# Refining a nanobody against a CheY-like receiver domain

The starting design is a 117-residue nanobody modelled against a response regulator receiver domain protein (CheY-like receiver) from Alphaproteobacteria.

Target sequence: MAEEDAPLVLYVEDEPAVLELGVSALEEGGFRVASASTGAGAIRQLETPDAAFAALVTDIDLGDNSSGWEVARRARELFPDLPVVYVSGGSAHEWASRGVPGSVMLTKPFALAQLVVAVSNATLERPGPGG

Starting nanobody: QVQLVESGGGLVQAGGSLRLSCAASGIISNLLYMAWYRQDPGKQRALVARIMLAGYTRYDDSVKGRFTISRDNAKNTVHLQMNSLKPEDTAVYYCNAFDALEMEHYWGQGTQVTVSS

Folding the sequences together gives this model.
Amino acid sequence: MAEEDAPLVLYVEDEPAVLELGVSALEEGGFRVASASTGAGAIRQLETPDAAFAALVTDIDLGDNSSGWEVARRARELFPDLPVVYVSGGSAHEWASRGVPGSVMLTKPFALAQLVVAVSNATLERPGPGG
Amino acid sequence: QVQLVESGGGLVQAGGSLRLSCAASGIISNLLYMAWYRQDPGKQRALVARIMLAGYTRYDDSVKGRFTISRDNAKNTVHLQMNSLKPEDTAVYYCNAFDALEMEHYWGQGTQVTVSS
């Protein structure tokens, strides 16, 4: 599928079943999705020279020495205006102090529609070129 | 529940133009994208053009440079400007919309476009 103008979302989630469902929902919504199962993997993708993401979706509690807080902070250092959607089961109370400015939080469990709407709204802050 | 109503189809000579329109009505929450598909006899519907709420577009290669998709987000309408029409553009064209909150696709009844040589 050659969707060259489709917005690319970086989705960071260490639980494979949750990642698969979120990726599928976002693709149904017309997004392209790059996925990472660790914070380190996500950061490597963000640091790729031609990286051009429309939004970041990251679980806060990842399965390595990094967290979604760190992934988002690095993303904003590289791309100051990148929209960020955090996903959390247990760290939602820290969002006010640790979340990057203008970010959105989704608390687990969430409906897949909530994810797609959150990402859709995020991309409205960075409208596409129109083709 | 979203209803899609197409208009603007018809018969046109090769080299001519048509403008298809589609209006969404009903309980509308989030039409993440709107699109035009075409259907040829014996085949599945194929994407012609799609436009997302944020303005991202996609075109089938056969229509790039000839067709332009646009939408009015306030009115939940989508248009397909079809220029330099060819006989092979003859098909039934369907409006499609994806509502992200409902995670549902909606389809119009279709409008016939016939391009005579």
């Amino acid at each position: 599928m050659a969707e060259e103008d489709a917005p690319l979302v970086l989705y960071v989630e260490d639980e494979p079943a949750v990642l698969e469902l979120g990726v599928s929902a976002l693709e149904e919504g017309g997004f392209r999705v790059a996925s990472a199962s660790t914070g380190a993997g996500a950061i490597r993708q963000l640091e790729t020279p031609d990286a051009a993401f429309a939004a970041l979706v990251t679980d806060i509690d990842l399965g390595d020495n990094s967290s979604g807080w760190e992934v988002a902070r690095r993303a904003r250092e590289l791309f100051p205006d990148l929209p960020v959607v955090y996903v959390s089961g247990g760290s939602a109370h820290e969002w006010a102090s640790r979340g990057v400015p203008g970010s959105v939080m989704l608390t687990k469990p969430f409906a897949l529609a909530q994810l797609v709407v959150a990402v859709s709204n995020a991309t409205l802050e960075r409208p596409g070129p129109g083709g | 529940q979203v209803q899609l109503v197409e208009s603007g189809g018809g018969l046109v000579q090769a080299g001519g133009s048509l403008r298809l329109s589609c209006a969404a009505s009903g309980i509308i929450s989030n039409l993440l994208y709107m699109a035009w598909y075409r259907q040829d006899p014996g085949k599945q519907r194929a994407l012609v053009a799609r436009i997302m709420l944020a303005g991202y577009t996609r075109y089938d290669d056969s229509v790039k440079g000839r067709f332009t998709i646009s939408r009015d987000n306030a009115k939940n309408t989508v248009h397909l400007q079809m220029n330099s029409l060819k006989p092979e553009d003859t098909a039934v064209y369907y409006c499609n919309a994806f509502d992200a909150l409902e995670m549902e696709h909606y389809w119009g009844q279709g409008t016939q476009v016939t391009v005579s040589s």

All structures and binding effects here are computed, not measured. Numbering is sequential along each chain, with no antibody scheme, and target residues are always labelled as such.

CDR1 sits against target G29, F31 and S120. CDR2 covers target P7, G30, F31 and the stretch from T123 onward, while its R50 and R58 form salt bridges with target E3. CDR3 rests on the helices carrying target A25 and V117. Each step modifies the parent, the best design so far.

## Step 1: F98L+H105N

In CDR3, F98 lies against target E28 and G29, and H105 grazes target E28. What the pair does is reduce predicted binding. No reliable pose emerges, so the cause is unclear.

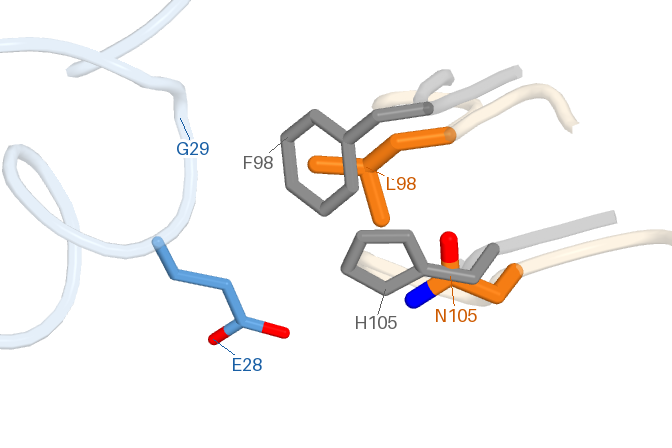
F98L+H105N near target E28 and G29, with old side chains gray, new ones orange and target residues blue. In every panel, a dashed line is a polar contact in that particular model; the text goes by what most predictions agree on, which may be fewer bonds.

## Step 2: R50K+L53V

In CDR2, R50 pairs with target E3 and hydrogen-bonds to the backbone of target G30, while L53 touches target L124. Applied to the parent, these substitutions strongly disfavor modelled binding. The variant cannot be placed confidently. Lysine keeps the charge but may lack arginine's hydrogen-bonding geometry, though valine could also be responsible.

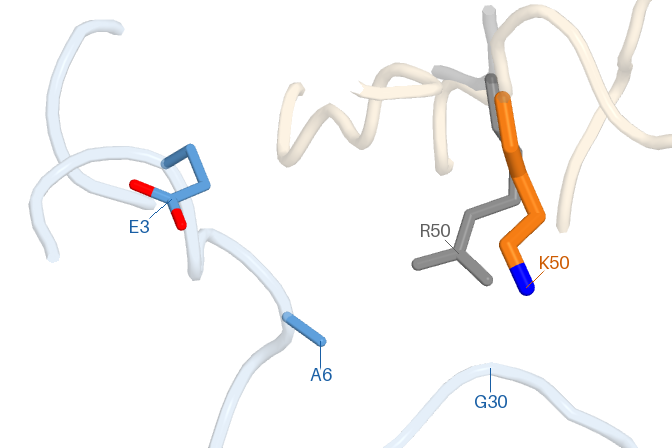
R50K beside target E3, A6 and G30.

## Step 3: L53F+R58L

L53 meets target L124, and R58, also in CDR2, forms a salt bridge with target E3. With the parent as the baseline, this pair lowers predicted affinity. The pose is uncertain. Leucine cannot form a salt bridge, but its effect is inseparable from the added bulk at 53.

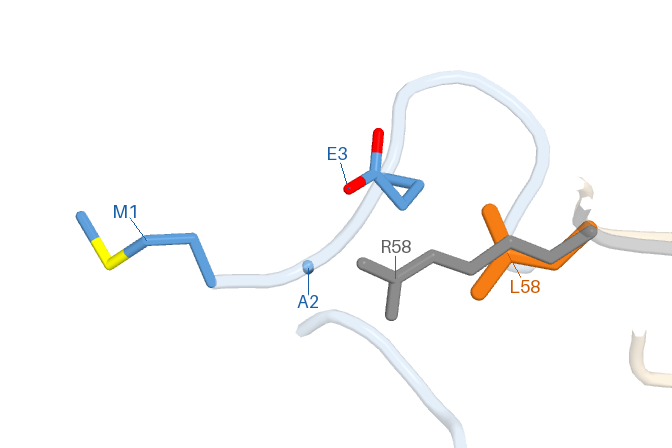
R58L near target M1, A2 and E3.

## Step 4: Y33I

Y33 in CDR1 rests on target G29. In silico, the variant's affinity improves over the parent, and Y33I is carried forward.

I33 still covers target G29. Elsewhere, Y56 gains target D5 and A6, R50 loses its backbone hydrogen bond, and A54 leaves target T123 and L124. The smaller side chain may let the neighboring loop settle differently.

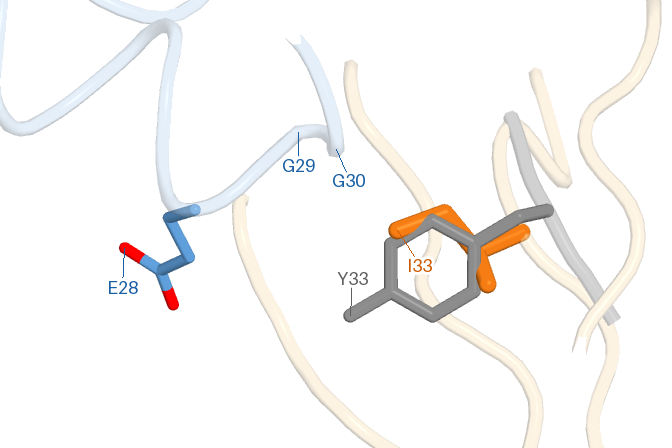
Y33I beside target E28, G29 and G30.

## Step 5: L32I+G55H

L32 in CDR1 contacts target G29, F31 and S120, while G55 in CDR2 brushes target G131. Judged against the parent, the pair confers greatly diminished predicted binding. No dependable pose results. Isoleucine's branching near the backbone may fit poorly, or CDR2 may need glycine's flexibility.

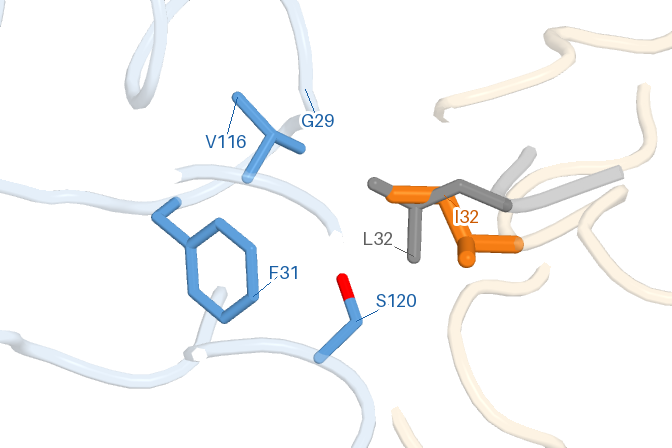
L32I among target G29, F31, V116 and S120.

## Step 6: Y56H

Y56 in CDR2 spans target D5, A6, P7, G128 and P129. With histidine there, the binder is predicted to underperform the parent. H56 retains only target D5 and P7, suggesting that a smaller, more polar ring covers these proline-bearing loops less well.

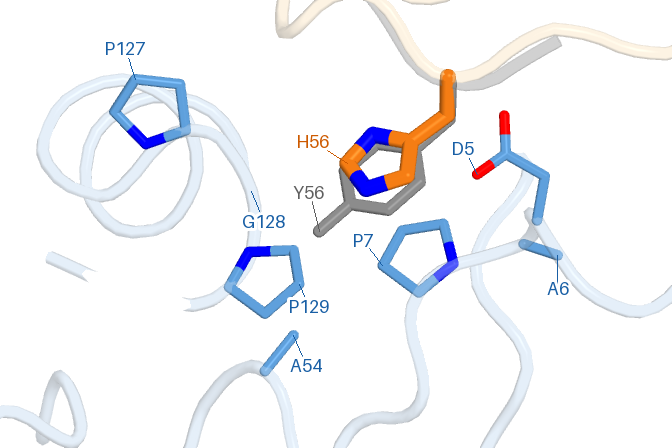
Y56H with target D5, A6, P7, G128 and P129.

## Step 7: G55S+F98N

G55 skims target G131, and F98 covers target E28 and G29. What these substitutions do is sharply reduce computed binding. Without a trustworthy pose, losing the aromatic surface and restricting the glycine backbone both remain plausible causes.

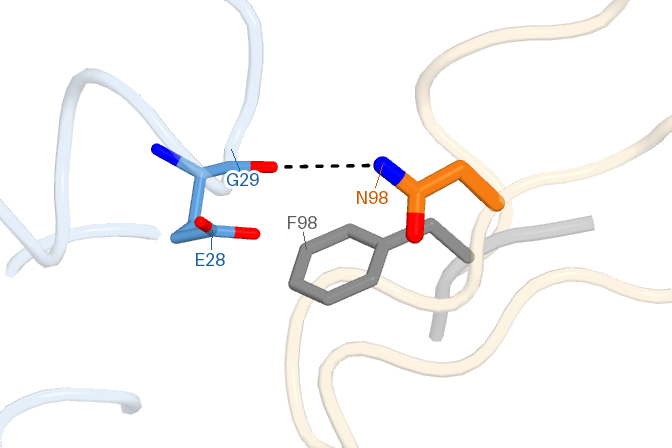
F98N beside target E28 and G29.

## Step 8: G55Y+L101Y

G55 lies just within reach of target G131, and L101 in CDR3 leans on target V117. Applied to the parent, the two tyrosines strongly disfavor predicted binding. The placement is unresolved, and either ring might crowd its surroundings.

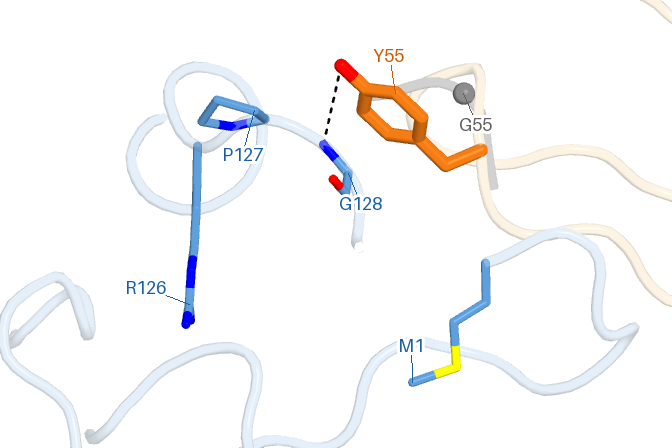
G55Y near target R126, P127 and G128.

## Step 9: L32G

L32 nestles against target G29, F31 and S120. With the parent as the baseline, glycine greatly lowers modelled affinity.

G32 makes no lasting contact, and Y56 loses target A6. N30 gains target V117 and a hydrogen bond to target N121, and A54 regains target T123, but these apparently cannot replace leucine's hydrophobic packing or its support of the loop.

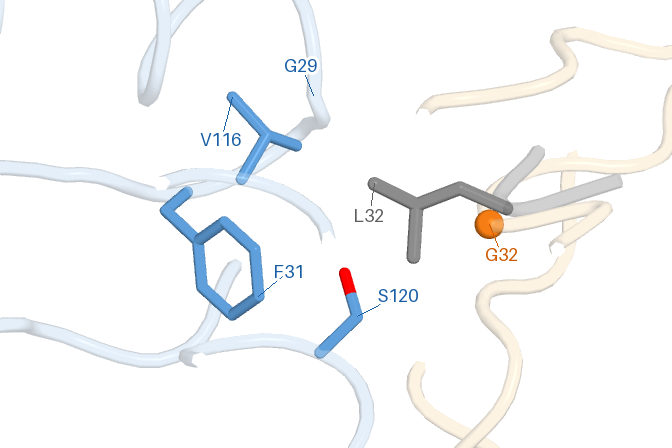
L32G among target G29, F31, V116 and S120.

## Step 10: N30S+R50I

N30 in CDR1 lightly touches target V117, S120 and N121, and R50 now only grazes target A6 and G30. In silico, affinity declines steeply relative to the parent. There is no reliable pose, and the faint original contacts do not explain the drop.

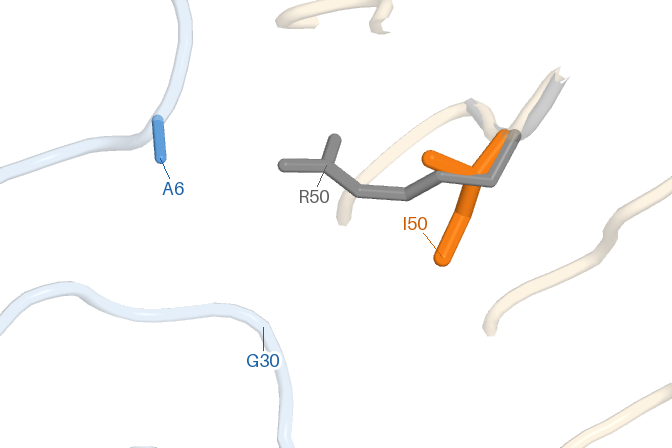
R50I laid onto the parent's pose, near target A6 and G30.

## Step 11: Y56W+L101M

Y56 lies across target D5 to P7, G128 and P129, while L101 meets target V117. Judged against the parent, the pair confers improved predicted binding, and both substitutions are kept.

W56 contacts target A6, P7, G128 and P129, and M101 stays on target V117. The broad indole may suit the prolines, and flexible methionine may fit the valine better, but neither can be credited alone.

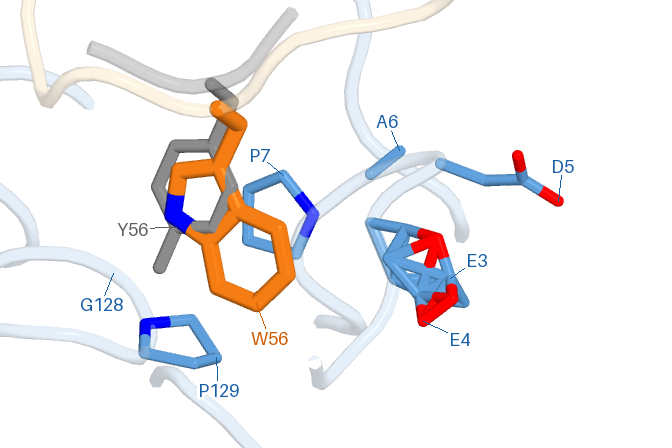
Y56W with target D5, A6, P7, G128 and P129.

## Step 12: L53K+T57L

In CDR2, L53 touches target L124, and T57 scarcely reaches target D5. With both replaced, the modelled binder underperforms the parent. K53 keeps target L124 and L57 meets target G130, so the contacts offer no clear explanation.

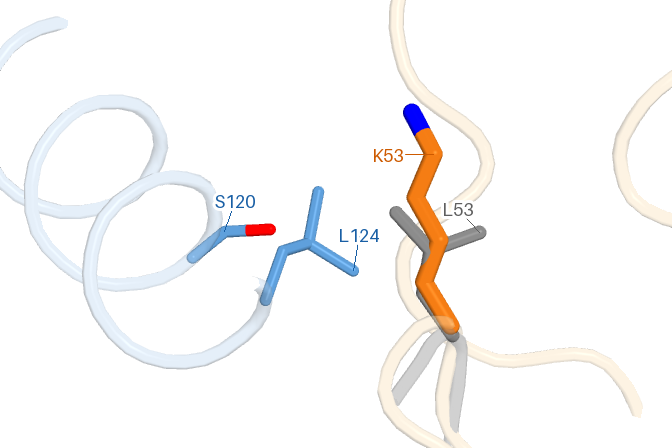
L53K beside target S120 and L124.

## Step 13: N30Y+L53R

N30 sits at the edge of target V117, S120 and N121, and L53 rests on target L124. What this pair does is boost predicted binding, and the variant becomes the parent.

Y30 presses against target V117, S120 and N121, hydrogen-bonding to the latter two, while R53 keeps target L124. L32 loses target F31 and S120, and W56 loses target A6. Tyrosine's ring and hydroxyl plausibly suit this partly polar helix face, though arginine may contribute too.

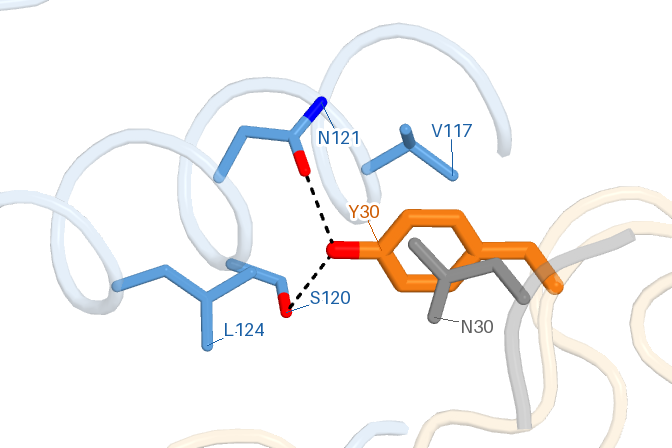
N30Y with target V117, S120, N121 and L124.

## Step 14: R50L

R50 makes only glancing contact with target A6 and G30. Applied to the parent, leucine strongly disfavors computed binding, and no convincing pose emerges. Direct contacts do not explain this; arginine may supply useful charge near the target's acidic N-terminus or help shape CDR2.

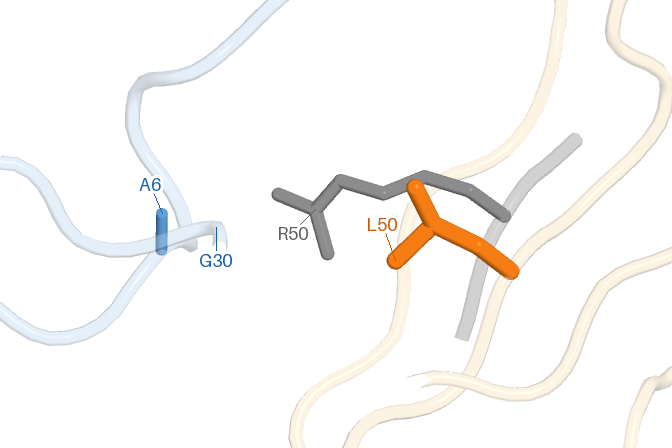
R50L near target A6 and G30.

## Step 15: M52W

M52 in CDR2 fits against target P7, G30 and F31. With the parent as the baseline, tryptophan sharply lowers predicted affinity.

W52 touches target A6, P7 and G30 and hydrogen-bonds to the backbone of target G29, while M103 gains target E28. However, position 52 loses target F31, suggesting that the rigid ring cannot reach where methionine does.

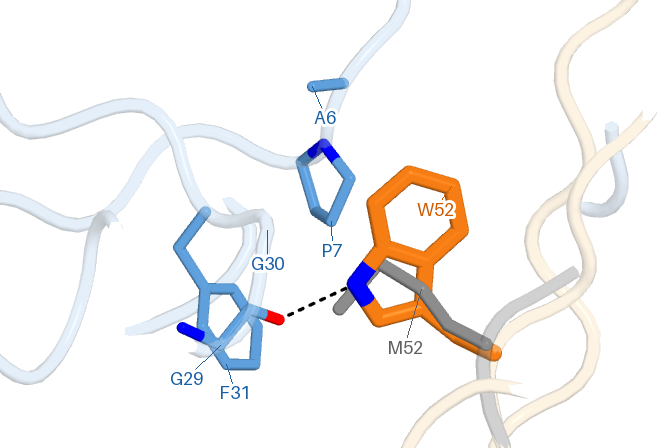
M52W among target A6, P7, G29, G30 and F31.

## Step 16: I33Y+W56Y

I33 covers target G29, and W56 now contacts target P7 and G130. In silico, restoring both starting tyrosines makes affinity decline relative to the parent.

Y33 still meets target G29, Y56 touches target P7 and P129, and R58 gains contact with target E3. The result agrees with the earlier gains at these positions, without separating their contributions.

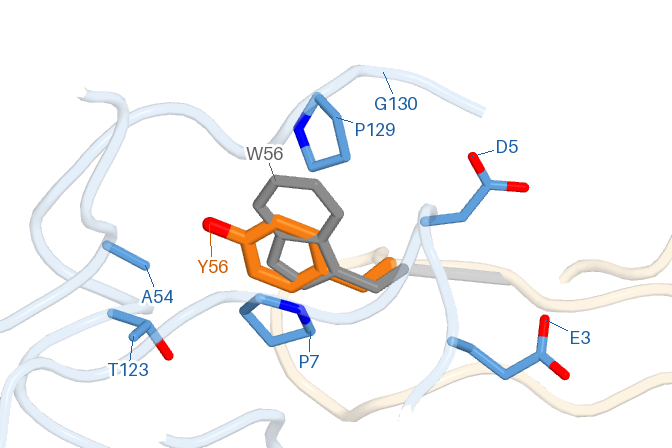
W56Y with target P7, P129 and G130.

## What this target wants from a binder

The best design comes from step 13 and carries N30Y+Y33I+L53R+Y56W+L101M. It is predicted to bind far better than the start, with a confidently modelled interface.

Final nanobody: QVQLVESGGGLVQAGGSLRLSCAASGIISYLLIMAWYRQDPGKQRALVARIMRAGWTRYDDSVKGRFTISRDNAKNTVHLQMNSLKPEDTAVYYCNAFDAMEMEHYWGQGTQVTVSS

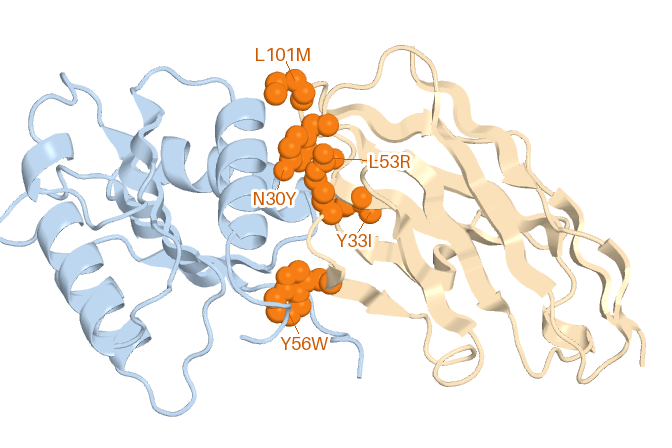
The final complex, with the target pale blue, the binder pale orange and side chains that differ from the start as orange spheres.

The predictions favor moderately sized hydrophobic side chains over target G29 to F31: leucine at 32, isoleucine at 33 and methionine at 52, each supported by a single substitution. Aromatics surround them, with Y30 hydrogen-bonding to target S120 and N121, W56 on target P7, and F98 over target E28 and G29. M101 and M103 cover target V117, A25 and A113, while R53 and A54 meet target L124. Y30, R53, W56 and M101 arrive in pairs, so their individual value is uncertain.

The predictions also favor keeping R50 despite its sparse contacts and, more tentatively, G55 and F98, which are replaced only in pairs. They disfavor removing the side chain at 32, forcing a bulky ring into 52 or shrinking 56 to histidine, and new contacts elsewhere need not make up for the loss.